Student: The target is the PIN domain-containing protein from Lactobacillaceae. What are the two starting sequences?

Tutor: The target chain is: MAINIDLHTVPLNGDEHLLVDTNIWQYIFGIQASQNDHGYSDLLGQLVTREIPLFINAQIISEYINLTTRLAFKSYKRANHVSRHFSYKRCYRPTPDFNTNYDLAIESVKSEILPLVEFTMANNKKVFESINEYTMYDFNDEIIINDAITNRLGILTHDKDYLDYPGEIKIYHL
The starting binder, a minibinder of 80 residues, is: RRRDDDDDDDDDDFDALDLEAFREVSSFLSAFRNTDDEEGAMLILFDLFSFVFDYYGREGVDHLFNIVFIILVKKERKKR
Every structure and every binding effect discussed here is computed, not measured at the bench.

Student: Could you tell me whether p.Asp11Pro/p.Leu19Ile/p.Phe22His is likely to hurt the interaction with the target?

Tutor: No, it is predicted to help, so this candidate becomes the current lead. Position 11 is in the loop before the binder's first helix, and 19 and 22 are on that helix. Asp11 makes only slight contact with the target, while Pro11 packs against its Leu67 and Leu71. Ile19 keeps Leu19's contact with the target's Ala72, gives up Ser75, and adds Ile31 and Asn101. His22 keeps only Ile31 of Phe22's three partners, losing Thr68 and Leu104. The extra nonpolar contact at 11 and 19 may explain the gain, but the binder also shifts its pose, and the three changes can't be separated.

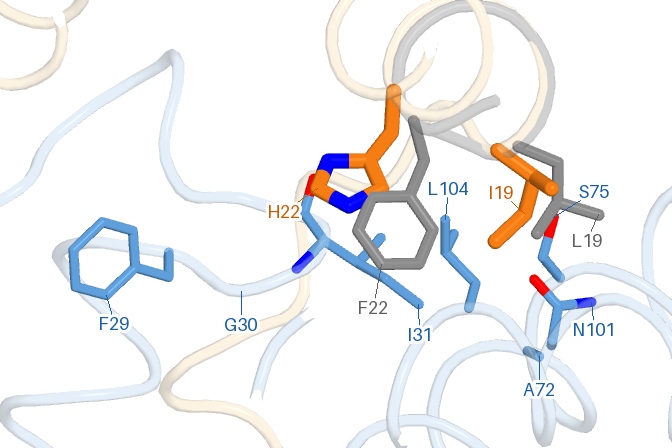
p.Leu19Ile and p.Phe22His, old side chains gray and new ones orange, near the target's Ile31, Ala72, Asn101 and Leu104 in blue. Only one of the repeated predictions is pictured each time, with dashes for its possible hydrogen bonds; some don't hold up in repeat predictions, and the text doesn't count them.

Student: Does p.His63Tyr disrupt the binder's association with the target?

Tutor: Yes, association is predicted to be badly disrupted, and the current lead stays. His63, on the binder's third helix, hydrogen-bonds to the backbone of the target's Ile28 and Ala33 and packs on Ile28, Ala33 and Asp37. Tyr63 keeps the bond to Ile28 but loses the one to Ala33, and it moves off Asp37 towards Ser34 and Ser41. The larger ring probably fits this polar spot less well, though the contacts alone hardly account for so large a drop.

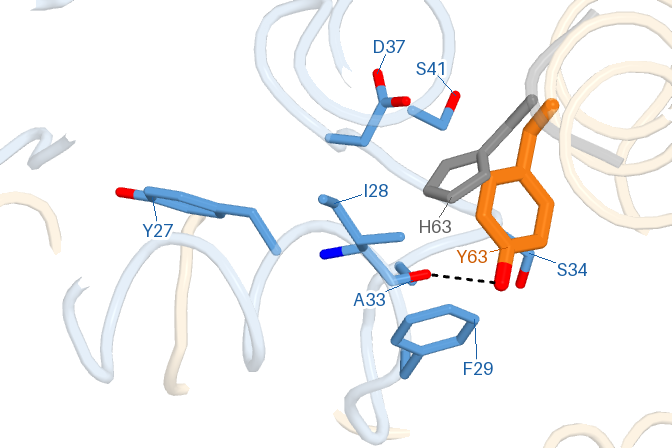
p.His63Tyr beside the target's Ile28, Ala33, Ser34, Asp37 and Ser41.

Student: How would binding shift if the binder took on p.Phe14Tyr/p.His22Ser/p.His63Phe?

Tutor: It would be expected to weaken greatly, so none of these changes is kept. In the current lead, Phe14 sits in the loop before helix 1 and packs into a broad patch of the target: Asn23, Gln26, Tyr27, Gln32, Leu67 and Leu71. His22 touches the target's Ile31, and His63 makes the contacts just described. The candidate's placement is too uncertain to assign new contacts. Phe63 can't form His63's side-chain hydrogen bonds, which is a plausible part of the loss, but the trial doesn't isolate it.

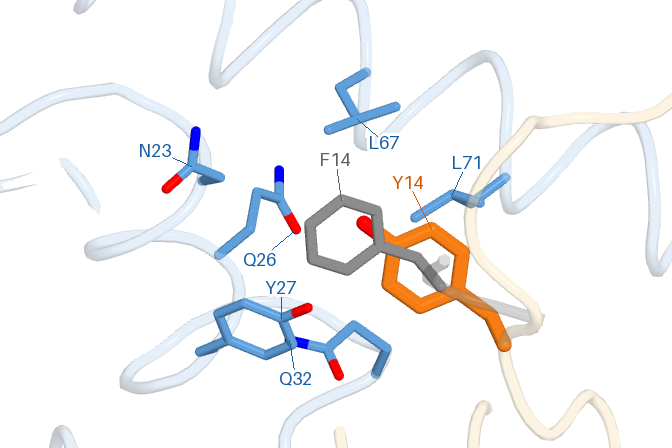
p.Phe14Tyr near the target's Asn23, Gln26, Tyr27, Gln32, Leu67 and Leu71.

Student: Is p.Leu17Val likely to hurt the interaction?

Tutor: No, the predicted interaction stays about the same, and the current lead is unchanged. Leu17, early in helix 1, packs on the target's Ile31. Val17 does too, and also reaches Gln32. One nonpolar side chain replaces another, slightly smaller one, so a small effect is unsurprising.

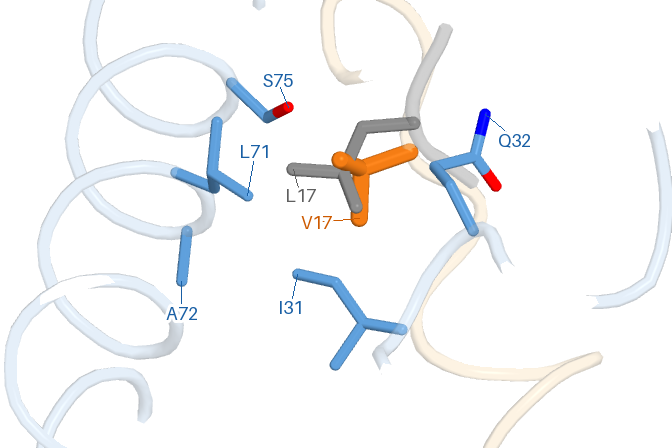
p.Leu17Val near the target's Ile31 and Gln32.

Student: Does p.Asp10Met/p.Ile19Gln/p.His22Tyr disrupt association?

Tutor: Yes, association is predicted to be disrupted, and the current lead stands. Asp10, in the loop before helix 1, has a salt bridge with the target's Lys74; Met10 can only pack against Lys74 and Arg70. Ile19 packs on the target's Ile31, Ala72 and Asn101, whereas Gln19 is left with a hydrogen bond to Asn101. Tyr22 trades His22's contact with Ile31 for Thr68 and Leu104. Losing a charge pair and a nonpolar contact together probably costs more than the new contacts return, but the share of each change is unknown.

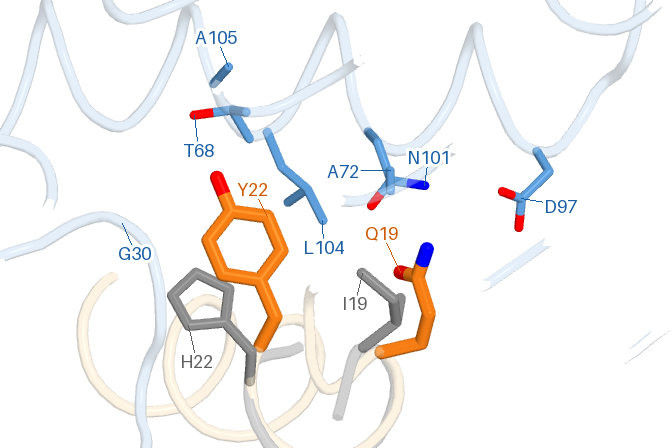
p.Ile19Gln and p.His22Tyr near the target's Thr68, Ala72, Asn101 and Leu104.

Student: How would binding shift with p.Arg77Ala?

Tutor: It would be expected to weaken, so Arg77 stays. This residue, near the end of helix 3, forms a salt bridge with the target's Glu51 and hydrogen-bonds to the backbone of Val48 and Thr49. Ala77 makes no lasting contact with the target. The likely reason is simple: alanine has neither the charge nor the reach to replace arginine.

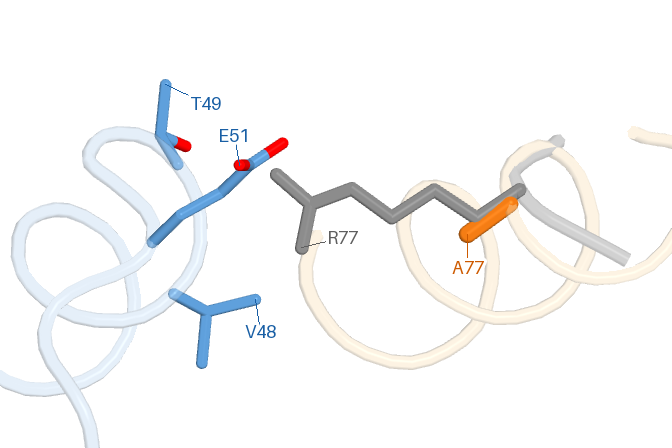
p.Arg77Ala near the target's Val48, Thr49 and Glu51.

Student: Is p.Ile67Tyr likely to hurt the interaction?

Tutor: Yes, it is predicted to hurt it severely, and the current lead is kept. Ile67, in the middle of helix 3, packs on the target's Phe29. The model can't place the Tyr67 candidate reliably, so there are no new contacts to compare. Tyrosine is bulkier and more polar than isoleucine, and perhaps the space beside Phe29 can't take it.

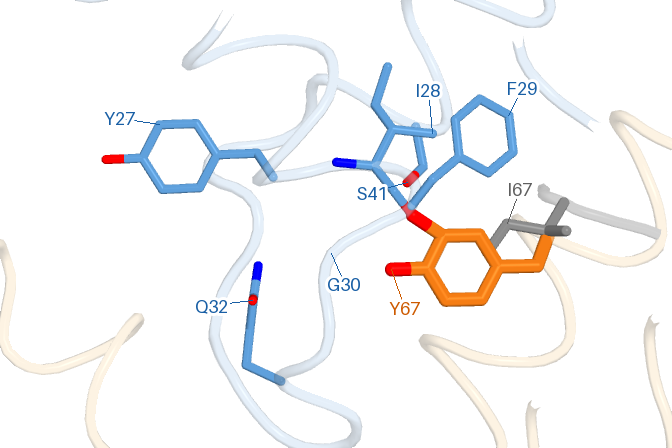
p.Ile67Tyr in the region of the target's Phe29.

Student: Does p.Ala16Gly/p.His22Val/p.Phe69Ile disrupt association?

Tutor: Yes, a severe disruption is predicted, and all three changes are dropped. In the current lead, Ala16 on helix 1 has no lasting target contact, His22 packs on the target's Ile31, and Phe69 on helix 3 packs on Gly45. The candidate's binding position is again unclear. Glycine can loosen a helix and isoleucine lacks phenylalanine's ring, but nothing here shows which change does the damage.

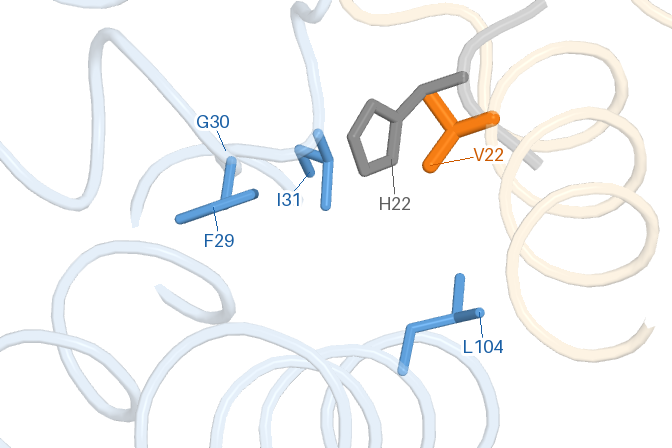
p.His22Val near the target's Gly30, Ile31 and Leu104.

Student: How would binding shift with p.Ser26Lys?

Tutor: It would be expected to strengthen, and this candidate becomes the current lead, now carrying Pro11, Ile19, His22 and Lys26. Ser26, on helix 1, only grazes the target's Leu104. Lys26 forms a salt bridge with the target's Glu112 and a hydrogen bond to the backbone of Phe29. Nearby, the binder's Arg23 gains a salt bridge with the target's Asp97. A long, positive side chain probably suits this acidic edge.

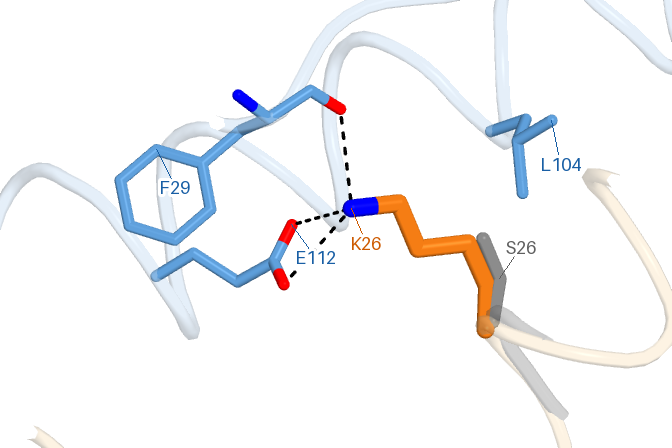
p.Ser26Lys near the target's Phe29, Leu104 and Glu112.

Student: Is p.Asp15Ala likely to hurt the interaction?

Tutor: No, the predicted interaction is about the same, and the current lead keeps Asp15. This loop residue pairs backbone to backbone with the target's Ala33 and has a salt bridge with Lys74. Ala15 loses both and merely brushes Leu71 and Lys74. Meanwhile the binder's Leu17 gains contact with the target's Ile31 and Gln32, which may offset the loss.

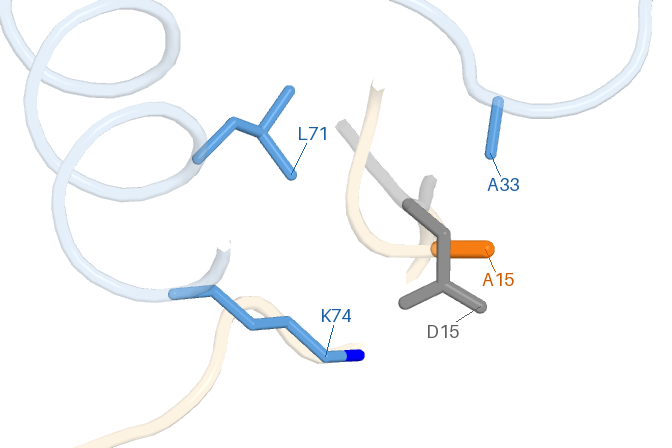
p.Asp15Ala near the target's Ala33, Leu71 and Lys74.

Student: Does p.Ala16Trp/p.Leu17Tyr/p.His22Arg disrupt association?

Tutor: Yes, association is predicted to be strongly disrupted, and the current lead remains. Ala16 packs on the target's Ile31 and Leu71, but Trp16 hardly meets Ser75. Leu17 leaves Ala33 and Arg78, and Tyr17 packs on Ser75 instead. Arg22 swaps His22's contacts with Gly30 and Ile31 for Leu104. The whole binder shifts, and its loop loses contacts with the target's Tyr27, Leu67 and Lys74. Three larger side chains on one face of helix 1 probably push it out of place, though no single one can be blamed.

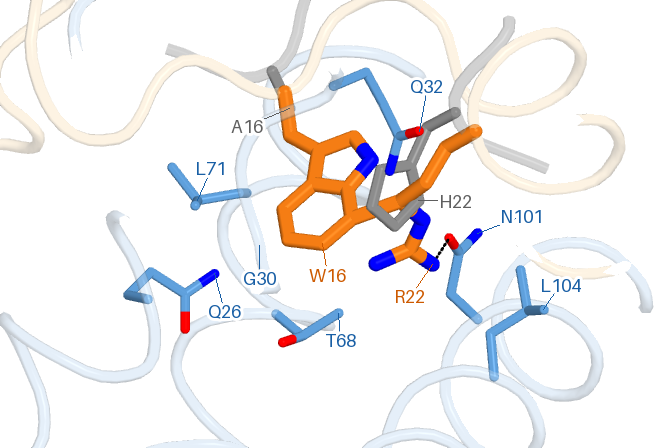
p.Ala16Trp and p.His22Arg near the target's Gly30, Leu71 and Leu104.

Student: How would binding shift with p.Arg23Tyr/p.Arg33Asn/p.Gly60Thr?

Tutor: It would be expected to weaken greatly, so the current lead holds. On helix 1, Arg23 has a salt bridge with the target's Asp97; Tyr23 keeps only hydrogen bonds to Asp97 and Asn101, along with packing on Thr100 and Leu104. Further along, Arg33 has a salt bridge with Glu112, while Asn33 has just a hydrogen bond to the backbone of Ser111. Gly60, on helix 3, hardly touches the target's Gln35, and Thr60 doesn't hold it either. Removing two positive charges that face acidic residues is a likely cause, but the three effects are mixed.

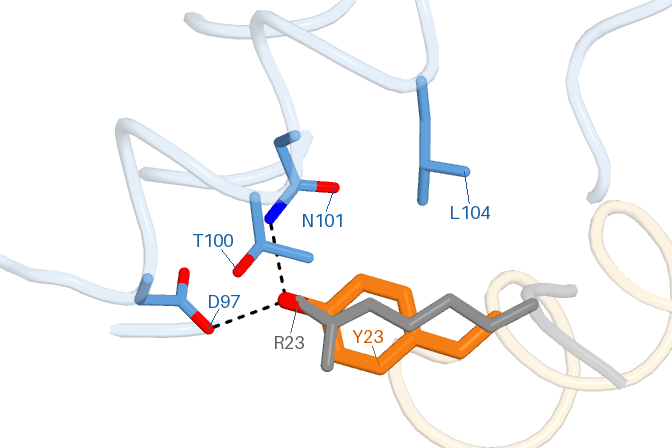
p.Arg23Tyr near the target's Asp97, Thr100, Asn101 and Leu104.

Student: Is p.Tyr56Gln likely to hurt the interaction?

Tutor: No, little change is predicted, and the current lead keeps Tyr56. This helix 2 residue packs on the target's Gln35, while Gln56 only skims Ser34 and Gln35. The binder's His63 picks up a hydrogen bond to the target's Asp37. Tyr56's ring seems to add little here.

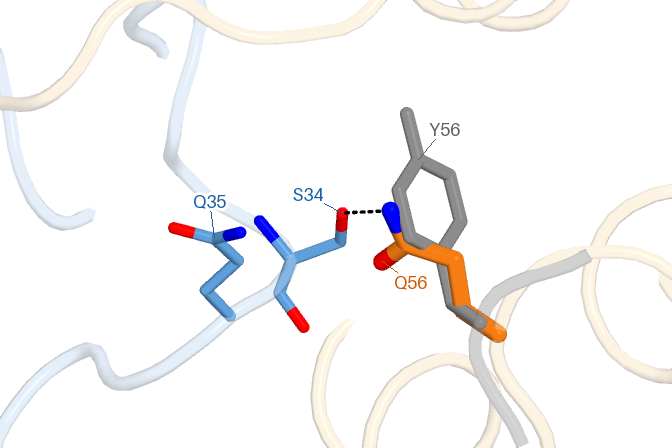
p.Tyr56Gln near the target's Ser34 and Gln35.

Student: Does p.Arg23Asn on its own disrupt association?

Tutor: Yes, association is predicted to be disrupted, and Arg23 stays in the current lead. Asn23 keeps the contact with the target's Leu104 but loses the salt bridge with Asp97, the hydrogen bond to Asn101 and the packing on Thr100. The shorter, uncharged side chain probably can't replace them.

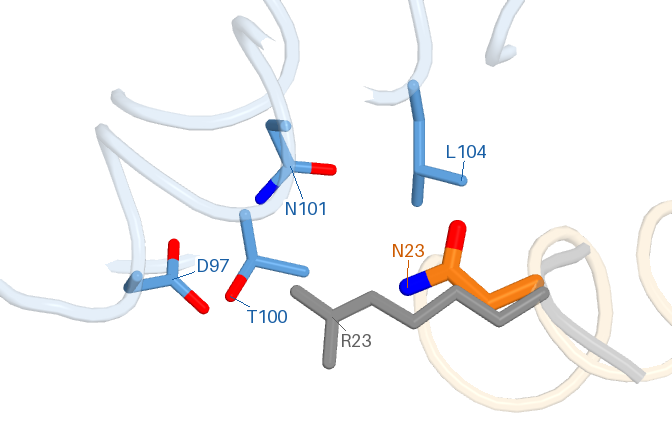
p.Arg23Asn near the target's Asp97, Thr100, Asn101 and Leu104.

Student: How would binding shift with p.Phe14Tyr alone?

Tutor: It would probably not shift, and the current lead keeps Phe14. That is surprising, because Tyr14 has no lasting contact with the target, whereas Phe14 packs on six of its residues. The binder settles into a different pose, and the contacts don't explain why the prediction holds level. It does suggest that this change wasn't the main fault in the earlier triple candidate, although the lead has changed since then.

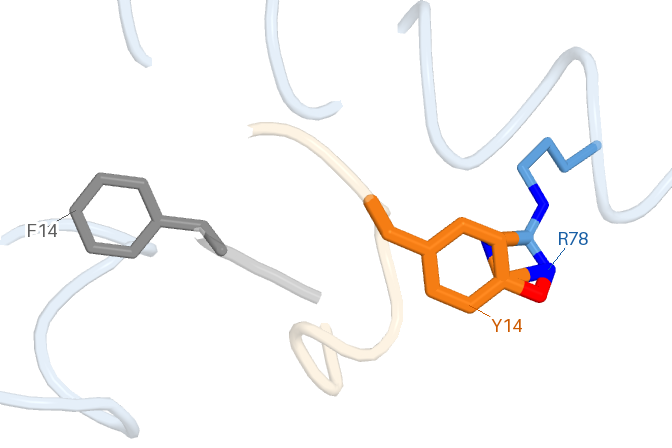
p.Phe14Tyr near the target's Arg78, with the old binder laid onto the new pose.

Student: Is p.Phe14Ile likely to hurt the interaction?

Tutor: No, it is predicted to help, and Ile14 joins the current lead. Ile14 gives up the target's Asn23, Gln26, Tyr27 and Leu67, keeps Gln32 and Leu71, and adds Ile31 and Ala33. Its backbone also hydrogen-bonds to Arg78, and the binder's Asp13 gains a salt bridge with that same arginine. A compact nonpolar side chain may let the loop sit better here.

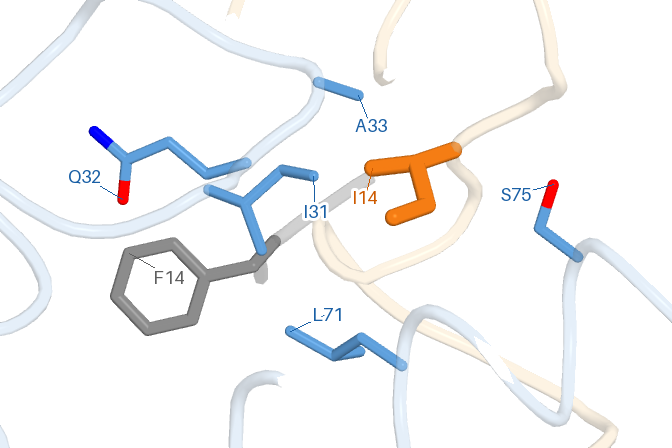
p.Phe14Ile near the target's Ile31, Gln32, Ala33 and Leu71, with the old binder laid onto the new pose.

Student: Does p.Lys26Arg disrupt association?

Tutor: Yes, association is predicted to be disrupted, so Lys26 stays. Arg26 keeps the salt bridge with the target's Glu112 and the packing on Leu104, but loses the hydrogen bond to the backbone of Phe29. Since the charge is unchanged, that lost bond is a likely reason.

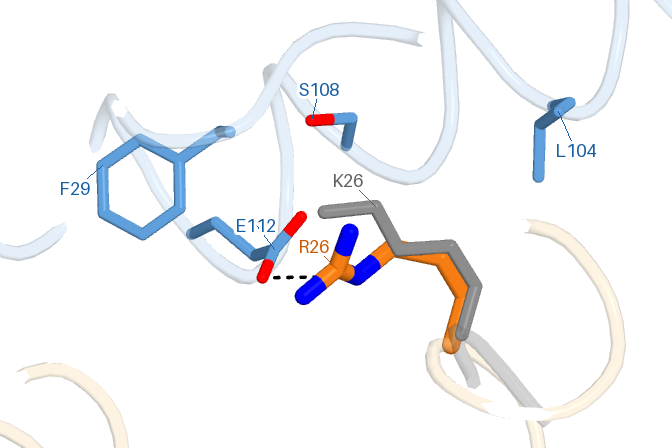
p.Lys26Arg near the target's Phe29, Leu104 and Glu112.

Student: How would binding shift with p.Asn66Asp?

Tutor: It would be expected to weaken, and the current lead keeps Asn66. On helix 3, both residues hydrogen-bond to the target's Ser41 and pack on Ser41 and Asp42. Asp66 even adds a hydrogen bond to the backbone of Asp42. But it also puts a negative charge near Asp37 and Asp42, and that repulsion probably outweighs the gain.

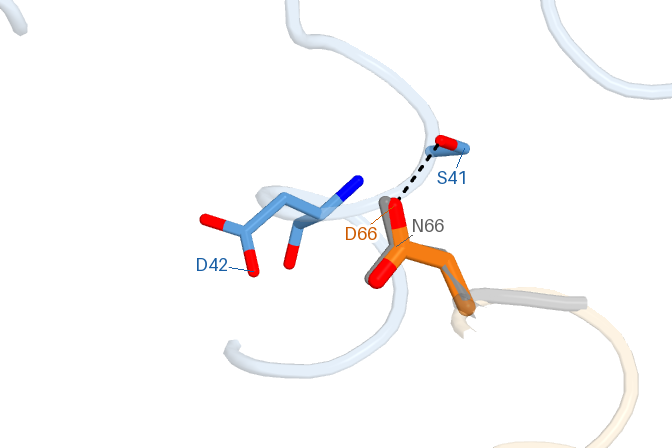
p.Asn66Asp near the target's Ser41 and Asp42.

Student: Which design is the overall best, then?

Tutor: The lead carrying p.Asp11Pro/p.Phe14Ile/p.Leu19Ile/p.Phe22His/p.Ser26Lys, which is predicted to bind far better than the starting design. Its sequence is: RRRDDDDDDDPDDIDALDIEAHREVKSFLSAFRNTDDEEGAMLILFDLFSFVFDYYGREGVDHLFNIVFIILVKKERKKR

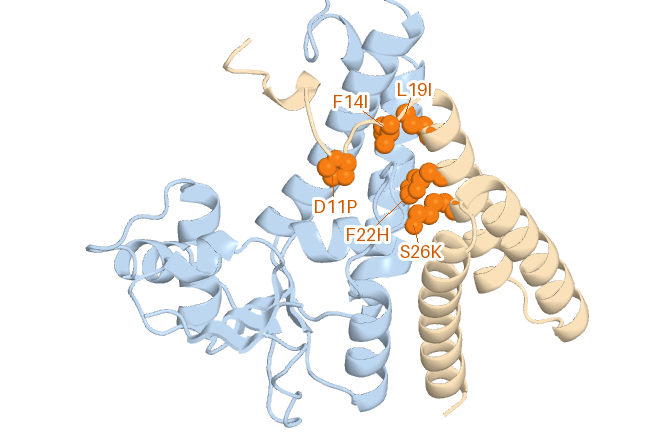
The whole final complex, target pale blue and binder pale orange, with the side chains that differ from the start as orange spheres.

Student: What does this target want from a binder?

Tutor: The predictions favor positive side chains on helix 1 facing the target's acidic residues: Arg23 towards Asp97 and Lys26 towards Glu112. At 26, charge alone isn't enough, since arginine does worse than lysine. Arg33 also pairs with Glu112, but it was only changed alongside others, so its own worth is unsettled.

On helix 3, they favor keeping His63 and Asn66 for their polar contacts, Ile67 against Phe29, and Arg77 for Glu51 and the nearby backbone. Avoid tyrosine at 63 or 67, a negative charge at 66, and the loss of arginine's long, charged side chain at 77.

In the loop before helix 1, isoleucine is favored at 14, where phenylalanine and tyrosine come out about level. Pro11, Ile19 and His22 arrived together, so their separate value is unknown. Bulky changes at 16, 17 and 22 together look harmful. Positions 15, 17 and 56 tolerate the single changes tried, which makes them less critical than the charged and polar anchors.